Biochemist: The target is an S26 family signal peptidase from Mediterraneibacter: MLKNKYTVEFDSLMEIIETKLSQGSEVIILATGNSMMPLFKHKRDQVCLIKERNLKKYDMILYRRLNGQYVLHRIVGKNSDGFILRGDNQLENEYSIQLEQVIAKVISFKRKGKDYRCTNLIYSCYARVWVNTCWLRHLILKIKVVLSTFSSVWK

The starting minibinder is: QEIDLALEQYNPDAEPDEDGPSADEMLAMLEETMEKIKNSKDPALRRWYRLAKRRYDMIKANPAAASKMEYHPVRFRQ

Modelled complex:
Amino acid sequence: MLKNKYTVEFDSLMEIIETKLSQGSEVIILATGNSMMPLFKHKRDQVCLIKERNLKKYDMILYRRLNGQYVLHRIVGKNSDGFILRGDNQLENEYSIQLEQVIAKVISFKRKGKDYRCTNLIYSCYARVWVNTCWLRHLILKIKVVLSTFSSVWK
Amino acid sequence: QEIDLALEQYNPDAEPDEDGPSADEMLAMLEETMEKIKNSKDPALRRWYRLAKRRYDMIKANPAAASKMEYHPVRFRQ
Repeated sequence: MLKNKYTVEFDSLMEIIETKLSQGSEVIILATGNSMMPLFKHKRDQVCLIKERNLKKYDMILYRRLNGQYVLHRIVGKNSDGFILRGDNQLENEYSIQLEQVIAKVISFKRKGKDYRCTNLIYSCYARVWVNTCWLRHLILKIKVVLSTFSSVWK
Repeated sequence: QEIDLALEQYNPDAEPDEDGPSADEMLAMLEETMEKIKNSKDPALRRWYRLAKRRYDMIKANPAAASKMEYHPVRFRQ
């Protein structure tokens, strides 16, 4: 697929970021998108990235999909085919993510203007609770759909 | 040493963001970025400078392109 001139320029900027990470620099970027809600909100929060190969369940990582898209999601597991990722606001897993696709790990973040480390006890507990209660979020969303349907029927 | 830079991503399919920076604001951010790193000997920052200058020239020549730029602040910290 041929990329236009401006898409090539963005890929070049991302290569510079990857180079700085490989040199041992920390890189701080703005969180974009809502796939990591409720922890991060689009353009409200910032994440601090480092290059790291030793990745564990619950780590938040920046990786590049095979289609070239850059994604920041949470490791929810690993199997023989690779890492299993899911955004905190998503219900479906992404499978077979290889270590070679991983660009960086989040070590700290600024949320609503306050700085936190990913090892913070409260946020460690949040991560564990949130990952393991995905089924409950499925149920809540089903209930919301049913209630919205009833509301639209009544005048 | 901390170096604050701006990363602007061109997206021809982007919808205008009324809360986003204007073309003049983007030009000012790019000027600030270029000034911060204009004398850097770091090859990565030299590449950043060249890309920032190209984006500056593009927006200057066509301010309507600013509505298709997604702004992403980036900070490098050693």

Where do they meet?

Structural biologist: The binder's second helix and first strand lie against the target's helical stretch from Y6 to K20. Its second strand pairs with target E26 and I28 through backbone hydrogen bonds. Every structure and binding outcome here is a prediction, with no measurement behind it.

Biochemist: Take the binder mutant A44F/R55L. A44 rests on target K20, and R55 grazes target E9.

Structural biologist: It is predicted to be very damaging, with no reliable pose. Phenylalanine may crowd the target helix, but neither replacement is isolated.

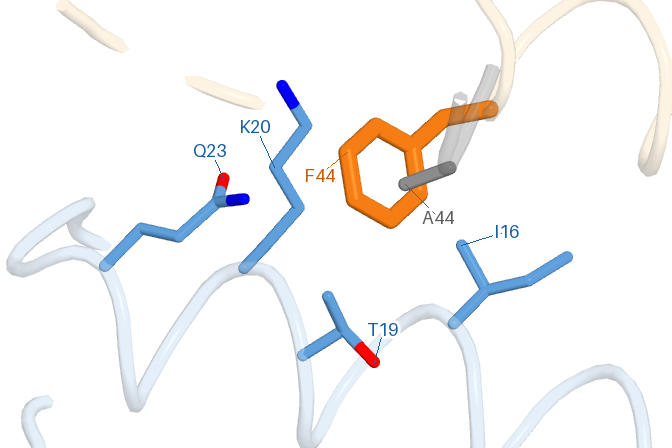
A44F near target I16, T19, K20 and Q23, with the old side chain gray, the new one orange and target residues blue. In every panel, a dashed line is a polar contact in that particular model; the text follows the consensus of the predictions, so the two can differ.

Biochemist: What about L7E/R77K? L7 contacts target L13, while R77 makes a salt bridge and a backbone hydrogen bond with target E26.

Structural biologist: This mutant is predicted to bind worse, and its placement is uncertain. Lysine keeps the positive charge, so a carboxylate beside nonpolar L13 is the likelier problem.

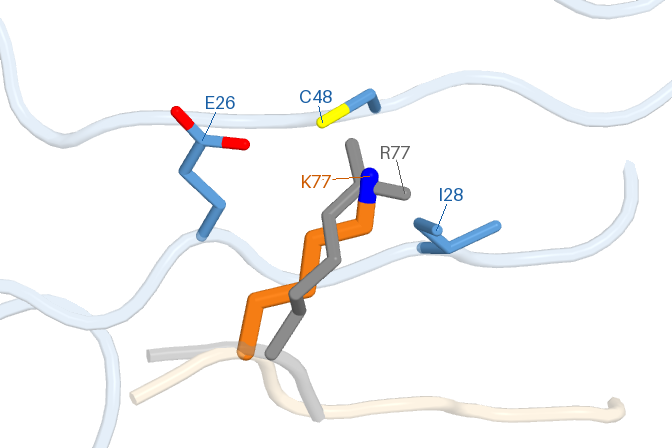
R77K with target E26, I28 and C48.

Biochemist: I59L changes a residue in the second helix with no persistent target contact.

Structural biologist: It is superior by the score and becomes the best design so far. L59 makes no steady contact either, but binder Y10, M58 and M69 now reach target N4, K5 and Y6, respectively. The effect is presumably indirect, perhaps through helix packing.

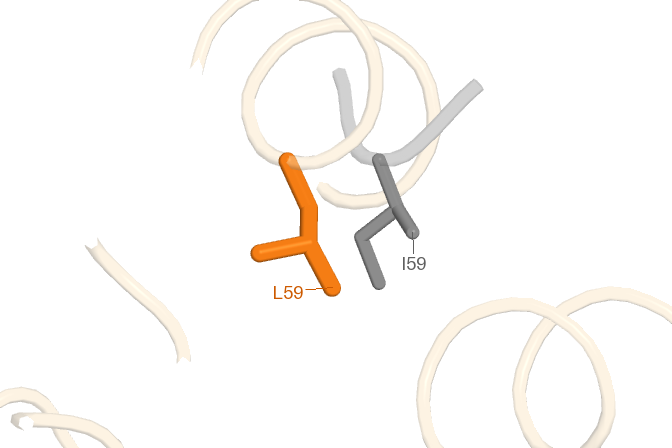
I59L, with no target residue close enough to draw.

Biochemist: On that background, D17G/L51M? D17 forms a salt bridge with target K43, and L51 sits on target S12 and L13.

Structural biologist: Predicted binding is far worse, and no dependable pose emerges. Glycine removes the charge and may loosen the loop, while methionine may fit less snugly than leucine.

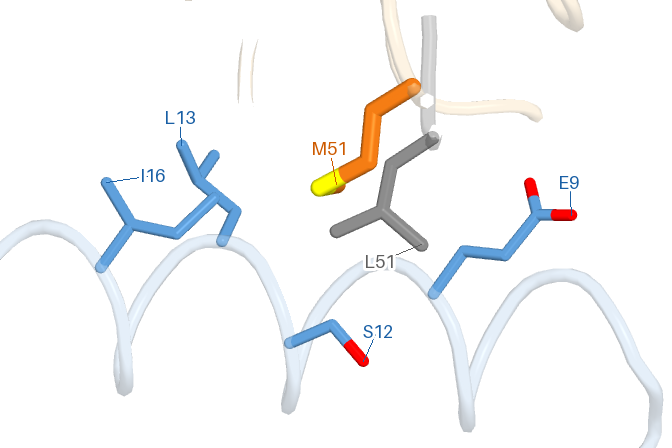
L51M with target E9, S12, L13 and I16.

Biochemist: In E8D/R54Q, E8 just brushes target F10, and R54 lies against target E9 in a salt bridge.

Structural biologist: The pair is predicted to be harmful. Neither new residue keeps a steady contact, and binder W48 loses target I17, among other changes. Binder R55 takes up a bridge to E9, which may not make up for the original.

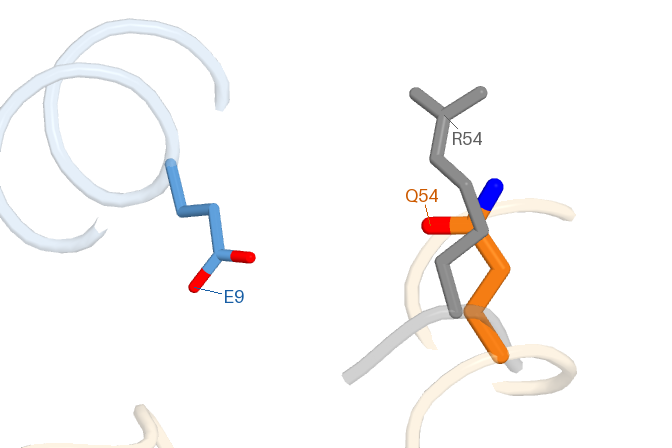
R54Q beside target E9.

Biochemist: D17W/R77E alters the partners of target K43 and E26.

Structural biologist: It is far inferior by the score, without a trustworthy pose. Both salt bridges become impossible, and E77 would probably repel E26, though the blame cannot be divided.

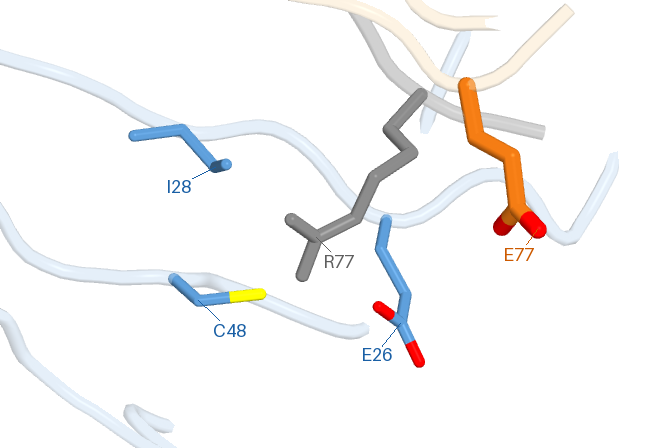
R77E with target E26, I28 and C48.

Biochemist: And R47Q/R55H? R47 leans on target I16, and R55 on target E9.

Structural biologist: That is predicted to be advantageous, and both replacements are carried forward. Q47 and H55 keep those partners. Binder Q9 trades target F10 for Y6 and E9, including a hydrogen bond to E9's backbone. Shorter side chains may let the binder settle differently.

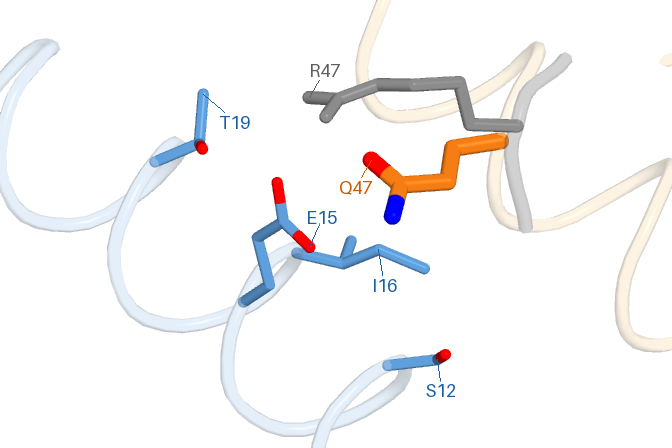
R47Q with target S12, E15, I16 and T19.

Biochemist: E70M replaces a second-strand glutamate that hydrogen-bonds to target Y6.

Structural biologist: The mutant is predicted to bind much worse. M70 has no lasting target contact, and binder F76 loses target I17. A long nonpolar side chain may be ill suited to this spot.

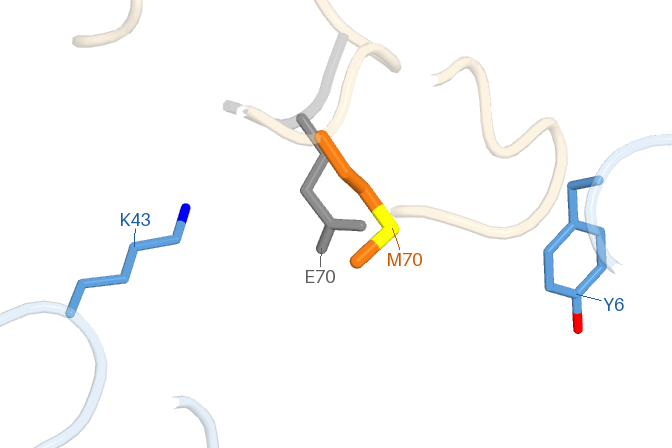
E70M with target Y6 and K43.

Biochemist: How about Y10K/Q47L? Y10 only skims target Y6, and Q47 rests on target I16.

Structural biologist: It is predicted to be highly harmful, and the binder shifts. K10 makes a backbone hydrogen bond to target N4, and L47 touches target E15 and I16, but binder Q9 and E70 both lose Y6. The new contacts probably come at the expense of the overall fit.

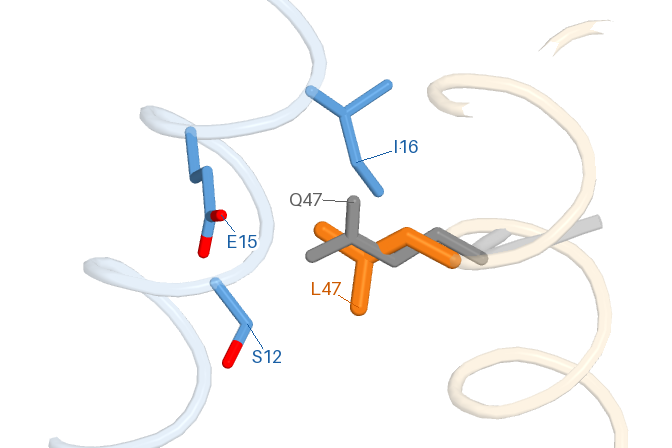
Q47L with target S12, E15 and I16.

Biochemist: Consider Q9L/S67P. Q9 contacts target Y6 and E9, bonding to the latter's backbone, while loop residue S67 has no steady partner.

Structural biologist: This one is predicted to bind better and is now the best design so far. L9 gives up the hydrogen bond but touches target F10 as well as Y6 and E9, and binder Q47 gains a hydrogen bond to target E15. Leucine plausibly suits the two aromatic rings. P67 has no steady contact but might stiffen its loop, so the credit remains open.

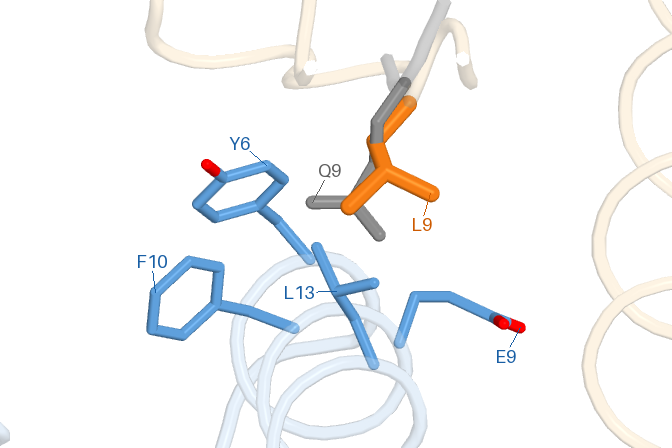
Q9L with target Y6, E9, F10 and L13.

Biochemist: P73F/F76Y changes the second strand, where P73 touches target L30 and F76 meets target I17, K20 and V27.

Structural biologist: The prediction is severely damaging. F73 keeps L30, but Y76 loses I17, and binder V74 loses target I29. The hydroxyl may suit those nonpolar surroundings poorly, or removing proline may reshape the strand.

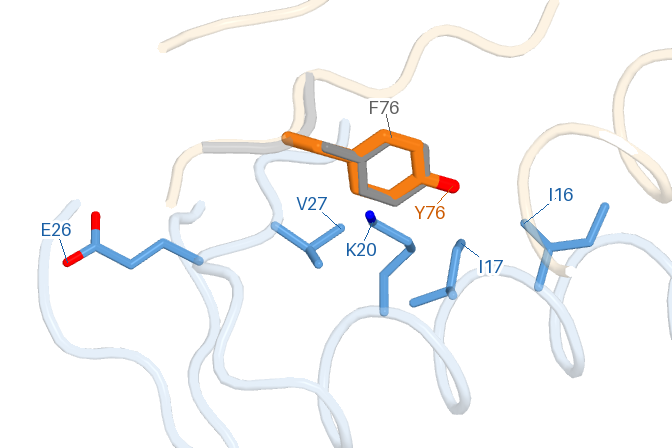
F76Y with target I16, I17, K20, E26 and V27.

Biochemist: What of R77K alone? R77 lies on target E26 and I28, with its salt bridge and backbone bond to E26.

Structural biologist: It is predicted to be harmless, with no clear gain, so R77 stays. Lysine preserves both bonds and the I28 contact. That points toward L7E as the earlier problem, although the background has changed.

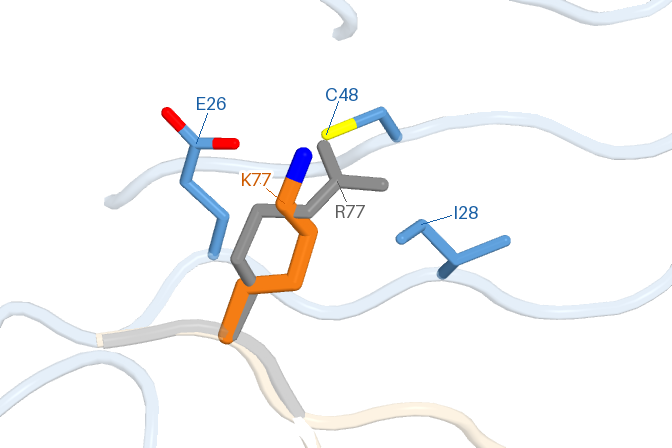
R77K beside target E26, I28 and C48.

Biochemist: In W48F/E70S, W48 covers target L13 and I16, and E70 both touches and hydrogen-bonds to target Y6.

Structural biologist: The mutant is predicted to be tolerated, about level, and is not kept. F48 covers the same pair, so a smaller ring seems sufficient. S70 touches Y6 without the hydrogen bond, and binder F76 again loses target I17. Those two losses alone therefore seem unable to explain E70M.

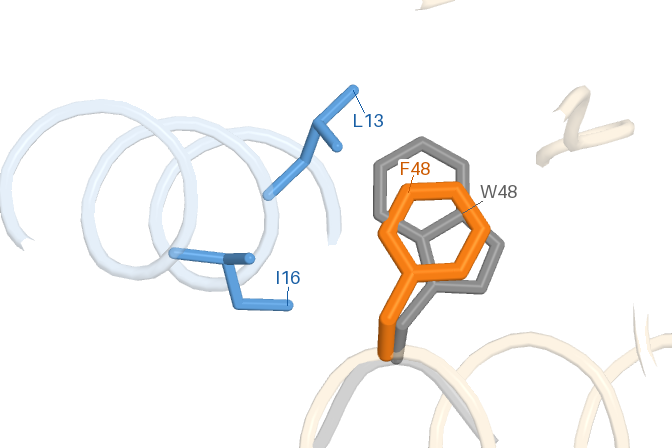
W48F with target L13 and I16.

Biochemist: And L7R/A44K? L7 sits against target L13, and A44 against target T19 and K20.

Structural biologist: By the score it is greatly inferior, and no convincing pose forms. Arginine would put a charge beside L13, and lysine could crowd and repel K20. Either might be responsible.

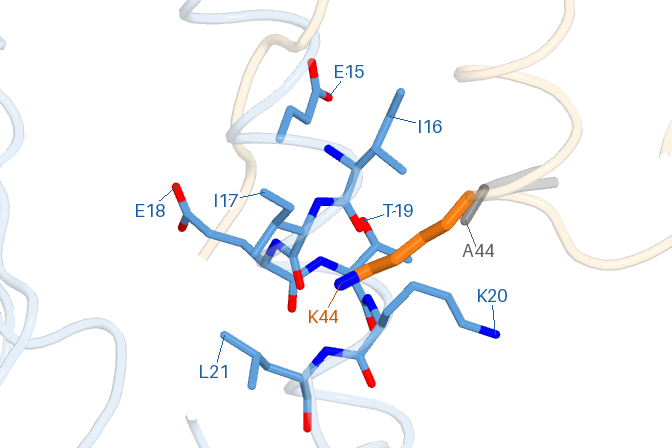
A44K laid onto the earlier design's pose, near target I16, T19 and K20.

Biochemist: Q47E/V74K? Q47 hydrogen-bonds to target E15 and touches I16, while V74 contacts target I29.

Structural biologist: It is predicted to bind far worse, with no reliable placement. E47 may repel E15, and K74 would bring a charge to a hydrophobic contact.

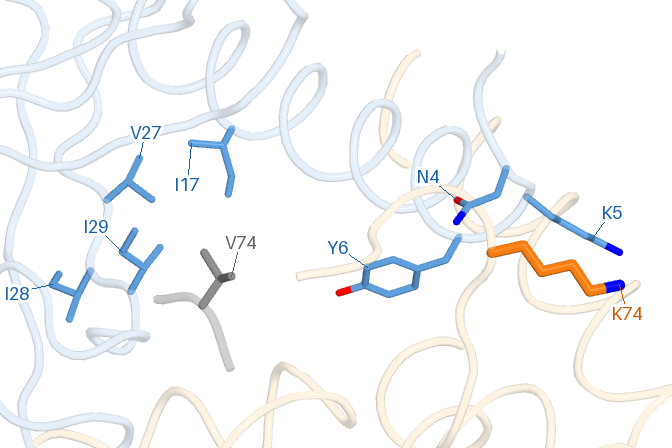
V74K laid onto the earlier design's pose, near target I17, V27 and I29.

Biochemist: Q78D changes the binder's C-terminal residue, which hardly reaches target G24 and S25.

Structural biologist: It is predicted to be tolerated, with essentially no change, and Q78 stays. D78 hydrogen-bonds to S25, but a bond at the chain's end may add little over bonding to water.

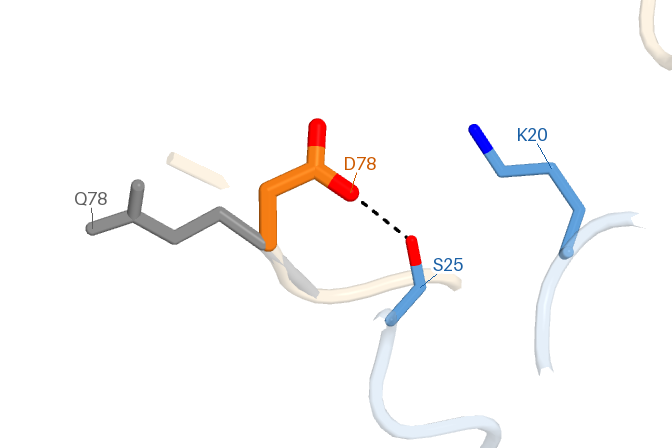
Q78D with target K20 and S25.

Biochemist: Which design is best overall?

Structural biologist: The one carrying Q9L/R47Q/R55H/I59L/S67P. It is predicted to bind far better than the start, with a confidently modelled interface.

Its sequence is: QEIDLALELYNPDAEPDEDGPSADEMLAMLEETMEKIKNSKDPALRQWYRLAKRHYDMLKANPAAAPKMEYHPVRFRQ

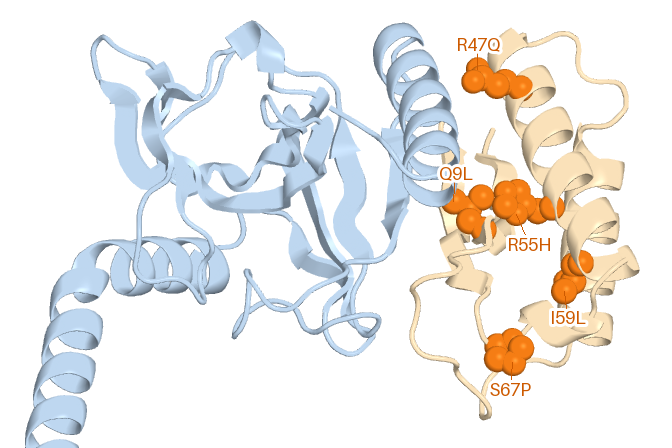
The final complex, with the target pale blue, the binder pale orange and side chains that differ from the start as orange spheres.

Biochemist: So what does this target want from a binder?

Structural biologist: The predictions favor nonpolar cover along the target helix: binder L7, L51 and an aromatic at 48 around target L13, and L9 against target Y6 and F10. They also favor a paired strand, with binder P73, V74 and F76 meeting target L30, I29 and I17, and positions 75 and 77 bonding to the backbone of target I28 and E26.

Around that core, they favor arginine or lysine at binder 77 for target E26, R54 for target E9, neutral polar Q47 for target E15, and small A44 beside target K20, which pairs with binder D42. Binder 70 accepts glutamate, or serine alongside W48F, but not methionine.

They argue against charge at binder 7 or 74, bulk at 44, acids at 47 or 77, and the P73F/F76Y combination. Most of those warnings come from paired replacements, so each is tentative on its own.